A phenylalanine, the second of an adjacent pair at the start of a helix, stands out in the binding site on the target, flavodoxin. The starting design, a helical minibinder of 90 residues, meets this ring with both its N-terminal region and its third helix.

Target sequence: MKTAIIYVSKHGTTEKIAHQIQQGLGLETELIDLKNNAHIDLSPFDQIIIGGSIHAGMIQNSIKDFYNKNAVSLLEKRLGLFISCFYEGEIAQKQLEKAYPEVLKKHAISIKVMGGEMLIDKMNFFEKLIVKKVVGITQTDSKIKIENIQEFINEMRNS

Starting binder sequence: QFNKKSAKIIKALLRTIIRILKRRIGENPEEAQRAIEKLENLQDFIEDAEDGDELTEEDVEAILDIIISALEGDEELKREFKQIVIDYFN

None of these binders has been made or assayed; structures and binding outcomes alike are computed.

Initially, binder helices 1 and 3 lie against the target helix that carries this residue, F126. Binder helix 4 runs past target V134 and V135 toward the loops bearing target H11, H55 and F86. Each design is built on the best so far, called the template.

## Design 1

The replacements are N to Y at position 3, S to A at 6, V to L at 60 and E to S at 61. Binder N3, S6 and V60 touch target F126, while V60 and E61 touch target L129. Predicted binding is essentially unaffected. The F126 contacts persist, and a hydrogen bond from S61 to target K133 may offset the lost packing on L129.

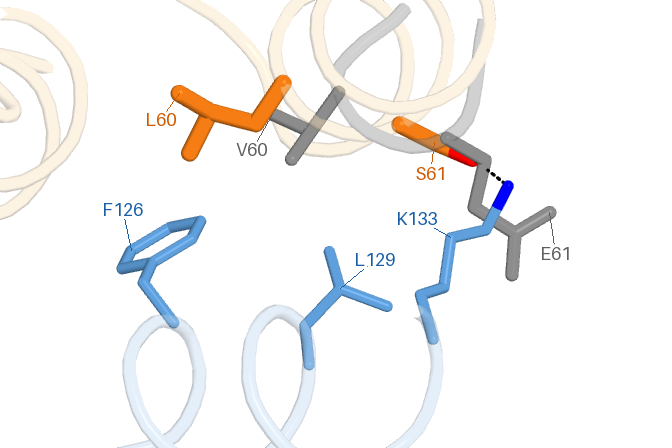
Binder V60 to L and E61 to S near target F126, L129 and K133, with old side chains gray, new ones orange and target residues blue. In every panel, a dashed line is a polar contact in that particular model; the description keeps to bonds found in a majority of the models.

## Design 2

This design changes I to S at position 9 and K to I at 82, which contact target E127 and V135, respectively. With both in place, the binder is expected to bind about as well. S9 only grazes target N124, and I82 shifts to target V134. Binder I10 and L13 settle against target I130, perhaps compensating.

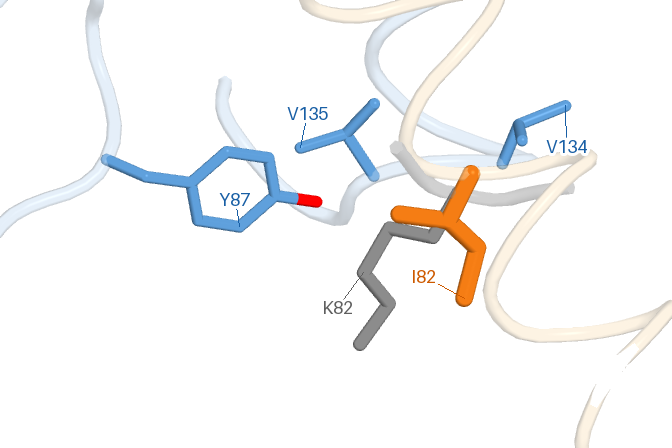
Binder K82 to I beside target Y87, V134 and V135.

## Design 3

The replacements are L to E at position 13, E to I at 57, F to Y at 81 and N to Q at 90. L13 brushes target I130, E57 touches target F125, F81 touches target V134, and N90 hydrogen-bonds to target H11, S84 and E117. The prediction is roughly level with the template. Q90 keeps the H11 bond and finds the target backbone at I54 and F86, suggesting that a longer amide also fits. E13 approaches the like-charged target E127 without an evident net cost.

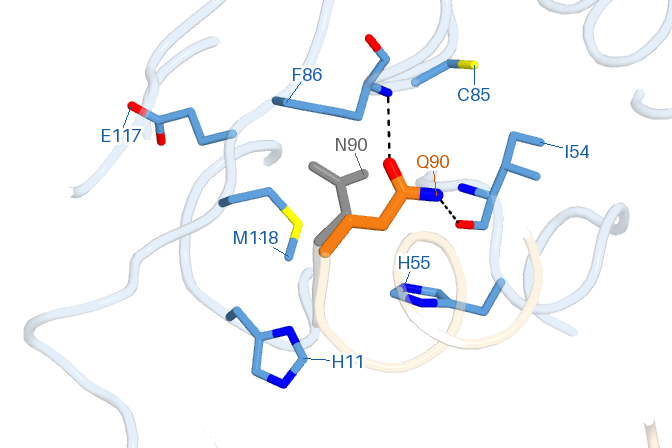
Binder N90 to Q among target H11, I54, F86 and E117.

## Design 4

Here the changes are D to K's aromatic counterpart in the pair, namely D to Y at position 65, and F to K at 89. D65 forms a salt bridge with target K133, and F89 nestles among target M118, M123, E127 and V131. Predicted binding suffers greatly, and no reliable bound structure emerges. A charge in a largely nonpolar pocket is a likely cause, though the lost salt bridge may contribute.

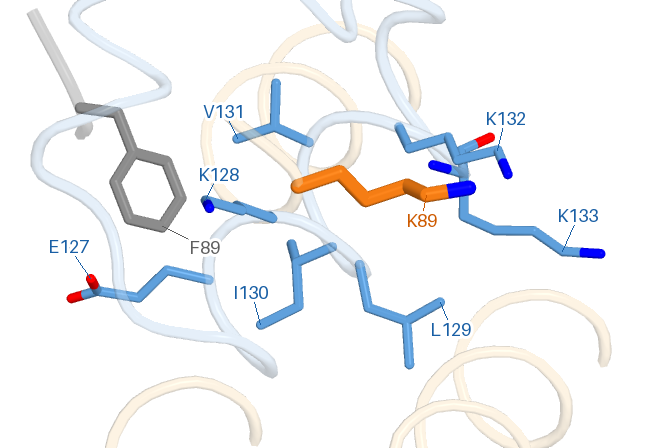
Binder F89 to K, overlaid on the template's pose, with target E127, I130 and V131.

## Design 5

This design combines L to P at position 64, F to Y at 81, K to Q at 82 and F to R at 89. L64 rests on target I130 and K133, F81 and K82 on target V134 and V135, and F89 in its pocket. The binder is expected to bind far worse and cannot be placed with confidence. Proline may disrupt helix 3, and arginine again puts a charge at position 89.

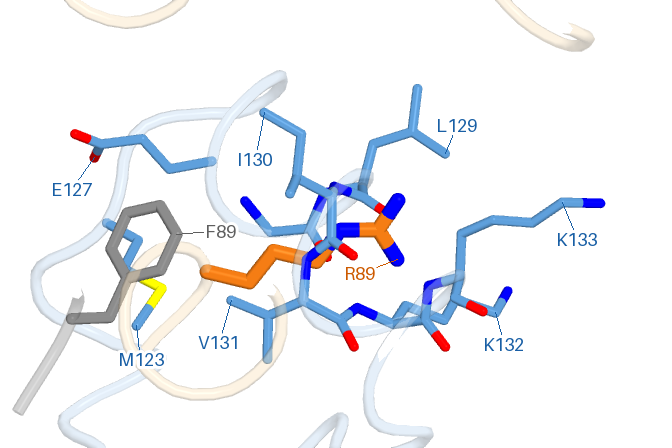
Binder F89 to R, overlaid on the template's pose, with target M123, E127 and V131.

## Design 6

The replacements are E to D at position 61, which touches target L129, and I to V at 86, which touches target F86, Y87 and V135. The prediction places the pair above the template, and both are carried forward. D61 forms a salt bridge with target K133, while V86 keeps the same partners. Binder Y88 gains contact with target K10, and N90 adds a hydrogen bond to target S84. Either the new charge pair or a better-seated C-terminus could explain the gain.

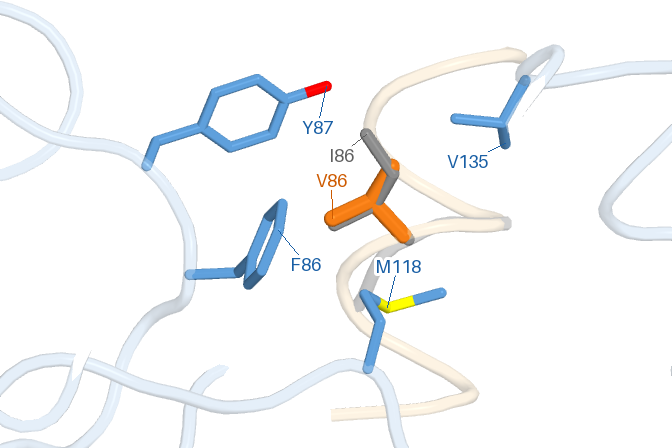
Binder I86 to V against target F86, Y87 and V135.

## Design 7

The new template receives D to Q at position 65, Q to H at 83, V to M at 85 and N to Y at 90. D65 pairs with target K133, Q83 touches target Y87, V85 touches target V134 and V135, and N90 bonds to target H11, S84 and E117. Predicted binding falls steeply, leaving the bound arrangement uncertain. Crowding at positions 85 and 90 is plausible, as is a cost from neutralizing D65.

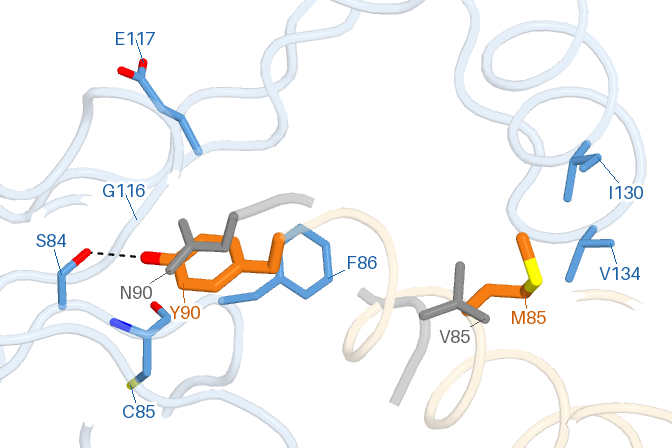
Binder N90 to Y and V85 to M near target S84, F86, E117 and V134.

## Design 8

N to Y at position 90 returns, now with V to W at 60, where valine touches target F126 and L129. With these in place, the binder is expected to bind far worse. W60 retains only F126. Y90 makes extensive contact but loses asparagine's bonds to the target backbone at S84 and E117, and binder D87 leaves target I54. Added packing may be a poor substitute for those bonds, although W60 could share responsibility.

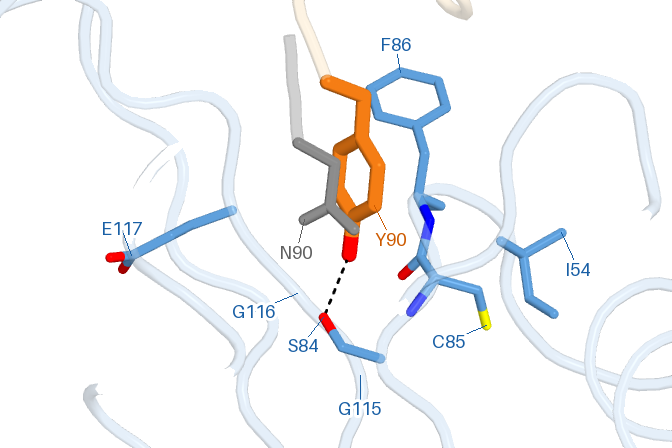
Binder N90 to Y among target S84, C85, F86 and E117.

## Design 9

The replacements are R to K at position 19, which has no stable target contact, and F to Y at 89, in the pocket beside target M118. The design is computed to fall far below the template. Y89 keeps the pocket contacts, but both it and N90 lose their backbone bonds to target H11, which binder Y88 takes up. Since position 19 remains off the interface, the added hydroxyl probably unsettles the C-terminus.

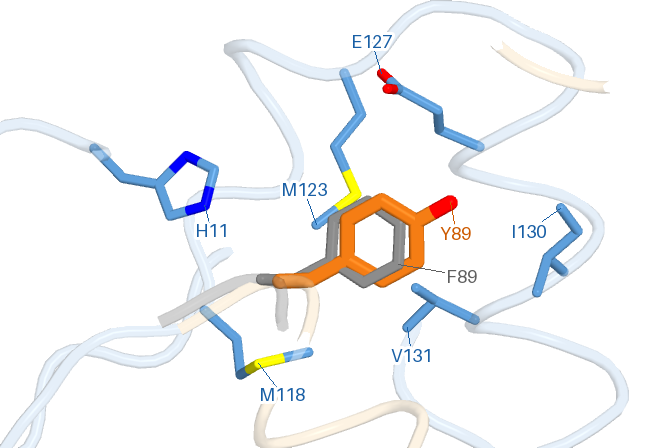
Binder F89 to Y with target H11, M118, M123 and V131.

## Design 10

This design changes K to R at position 5, T to S at 56, F to L at 81 and Y to H at 88. K5 and T56 only skim the target, whereas F81 rests on target V134 and Y88 on target K10. Modelled binding suffers badly. L81 scarcely reaches V134, H88 trades K10 for a backbone bond to target H11, and binder F89 loses its own bond there. The larger rings may be needed to seat helix 4.

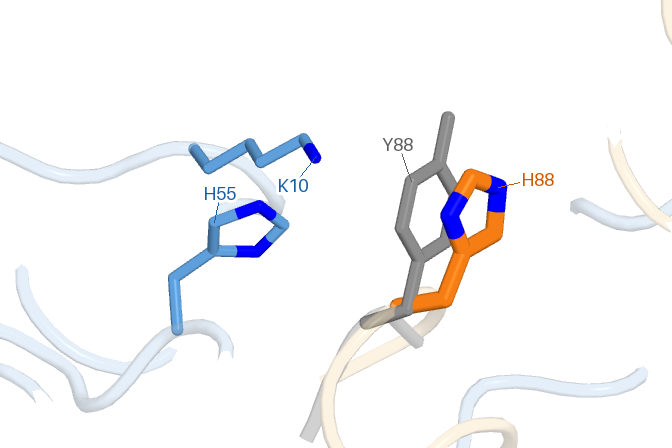
Binder Y88 to H near target K10 and H55.

## Design 11

The replacements are K to N at position 5, T to Y at 56, K to Y at 82 and Q to M at 83. K5 brushes target N124 and E127, T56 brushes target F126, and K82 and Q83 touch target V135 and Y87, respectively. The binder is expected to bind much more weakly, with no dependable placement. The new tyrosines may crowd the interface, but the cause is unresolved.

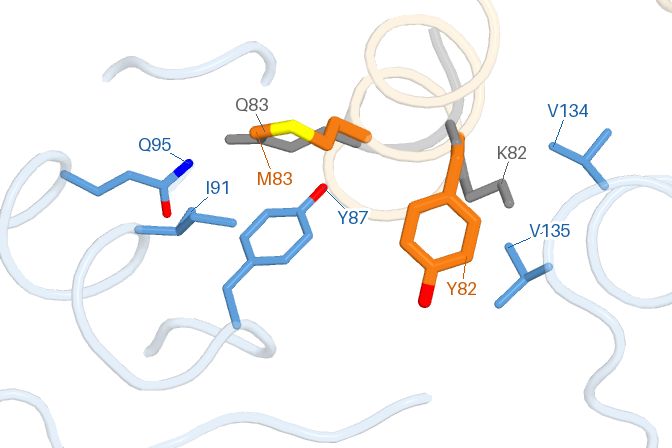
Binder Q83 to M and K82 to Y near target Y87, I91 and V135.

## Design 12

This design pairs I to R at position 9, which touches target E127 and I130, with N to W at 90, which bonds to target H11, S84 and E117. The prediction puts it far below the template. R9 makes no lasting contact, and W90 spreads over target H55, C85 and F86 without the bonds to S84 and E117. As with tyrosine, a ring seems ill-suited here, though lost I9 packing may also matter.

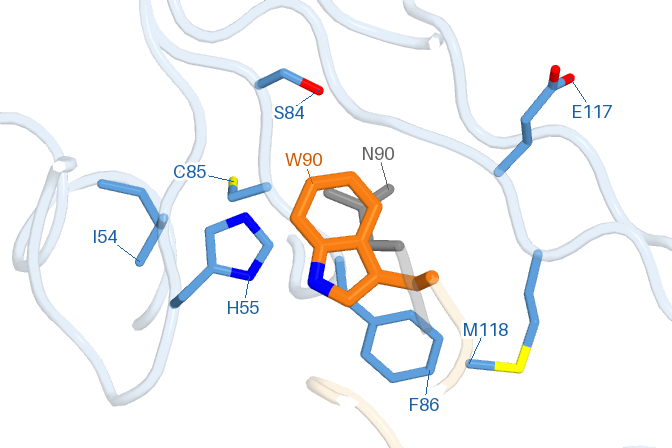
Binder N90 to W among target H55, S84, F86 and E117.

## Design 13

The replacements are T to Q at position 16, R to K at 23, Q to M at 83 and D to E at 87. T16 touches target A56, R23 has no stable partner, and Q83 touches target Y87. D87 lies against target I54 and H55 and bonds to the backbone of A56 and G57. Predicted binding improves, and all four enter the template. E87 keeps those contacts and adds a backbone hydrogen bond to H55 and a bond to target Q95, while the other positions gain no partners. Glutamate's longer reach is the likeliest explanation, though it is not isolated.

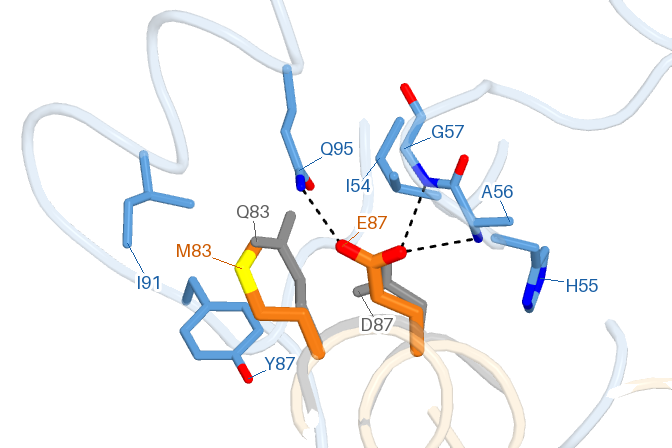
Binder D87 to E and Q83 to M with target H55, A56, Y87 and Q95.

## Design 14

This design changes L to N at position 55, D to N at 61, V to A at 86 and F to L at 89. L55 grazes target F126, D61 pairs with target K133, V86 touches target F86, Y87 and V135, and F89 occupies its pocket. The binder is expected to bind far worse, and its position is poorly defined. Smaller side chains at 86 and 89 probably leave gaps, and N61 cannot form a salt bridge.

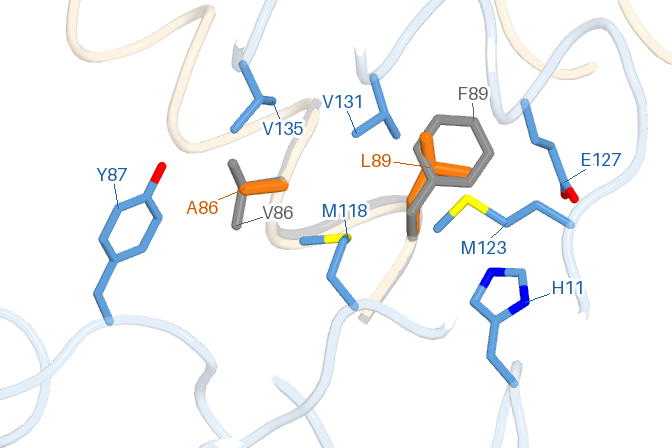
Binder F89 to L and V86 to A near target Y87, M118, V131 and V135.

## Design 15

The replacements are I to L at position 9, F to M at 81, V to Y at 86 and E to H at 87. I9 touches target E127 and I130, F81 target V134, V86 the patch around target F86, and E87 the target's H55 loop. The computed result is far below the template, without a trustworthy complex. Tyrosine may be too large, and histidine may not reproduce the carboxylate's hydrogen bonds.

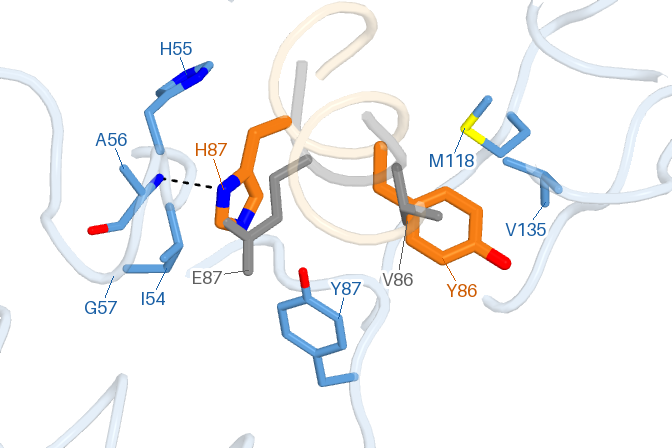
Binder E87 to H and V86 to Y near target H55, G57, Y87 and V135.

## Design 16

Here E to D at position 87 accompanies Y to L at 88. E87 engages the target's H55 loop and Q95, while Y88 leans on target K10 and bonds to it through the backbone. Predicted binding drops sharply. D87 holds the loop but misses Q95, L88 hardly meets K10, and binder F89 loses target M118. Because earlier templates accommodate aspartate, losing the tyrosine probably contributes.

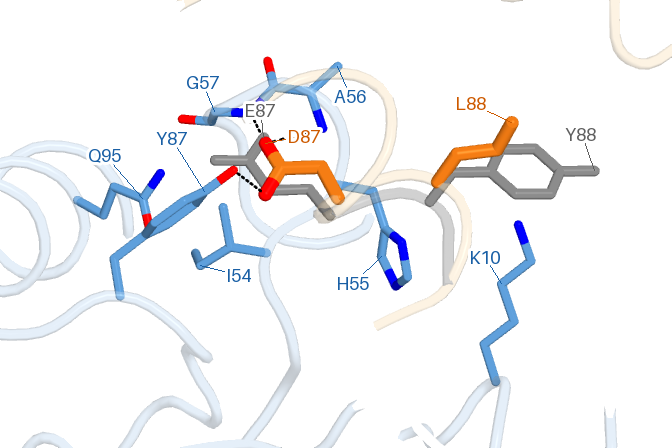
Binder E87 to D and Y88 to L with target K10, H55 and Q95.

## Design 17

The replacements are F to N at position 2 and A to L at 7, where neither original residue contacts the target consistently. With both in place, binding is expected to stay about the same. N2 reaches target N124 and F126, binder K5 forms a salt bridge with target E127, and L7 stays off the interface. These peripheral contacts may be too exposed to add much.

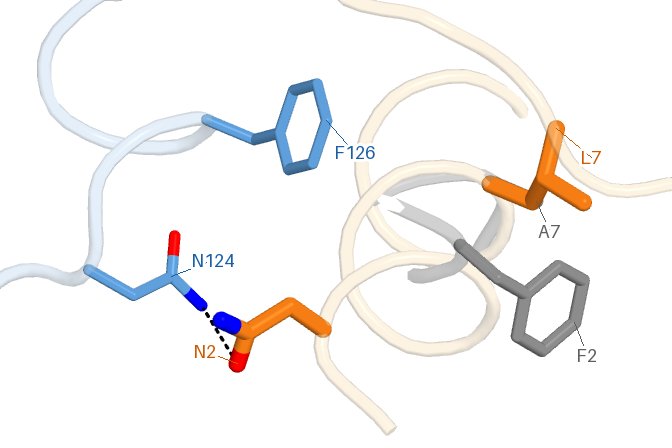
Binder F2 to N and A7 to L, with the template overlaid on the new pose, near target N124 and F126.

## Design 18

This design changes L to V at position 13, E to Q at 57, L to H at 64 and E to A at 87. L13 brushes target I130, E57 touches target F125, L64 touches target I130 and K133, and E87 holds the target's H55 loop. The prediction places it far below the template, with no well-defined complex. Alanine removes the hydrogen-bonding carboxylate, and histidine may fit poorly against I130.

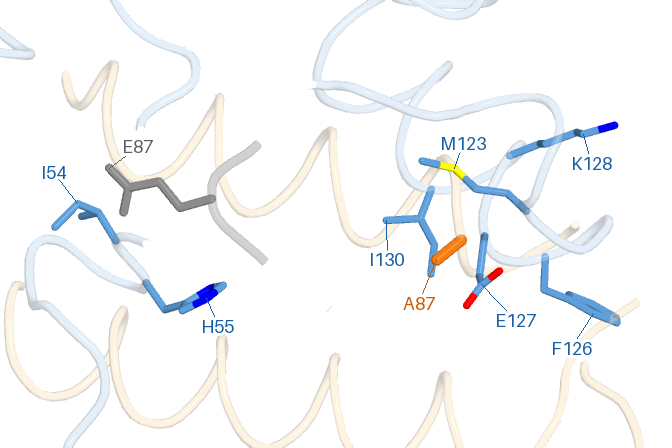
Binder E87 to A, overlaid on the template's pose, with target residues including I54 and H55.

## The resulting binder

Design 13 is the best overall, with predicted binding far better than the start. It carries D61 and V86 from design 6, together with Q16, K23, M83 and E87.

Final binder sequence: QFNKKSAKIIKALLRQIIRILKKRIGENPEEAQRAIEKLENLQDFIEDAEDGDELTEEDVDAILDIIISALEGDEELKREFKMIVVEYFN

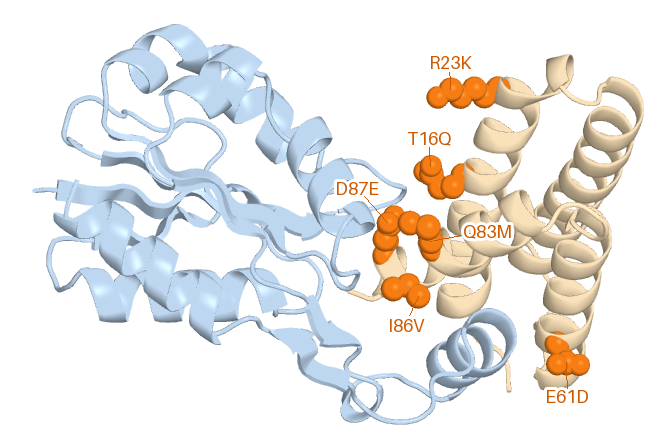
The final complex, with the target pale blue, the binder pale orange and side chains that differ from the start as orange spheres.

## What the target favors

The predictions favor a closely fitted binder C-terminus, although every design combines replacements, so individual preferences are inferred. They point to a compact branched residue at 86, glutamate at 87 for the target's H55 loop and Q95, and tyrosine at 88 against target K10. Position 89 suits phenylalanine among target M118, M123 and V131, and position 90 suits an amide that bonds to the target backbone.

Along the target helix, the predictions favor an aromatic residue at binder position 81 against V134, nonpolar side chains at 64 and 85, and acids at 61 and 65 for target K133. Binder positions 2, 3, 6, 7 and 57 tolerate the changes in otherwise neutral designs without predicted gain. The replacements to avoid are those that accompany large predicted losses: bulky rings at 90, a charged residue, tyrosine or leucine at 89, histidine or leucine at 88, removal of the acid at 87, and alanine or tyrosine at 86.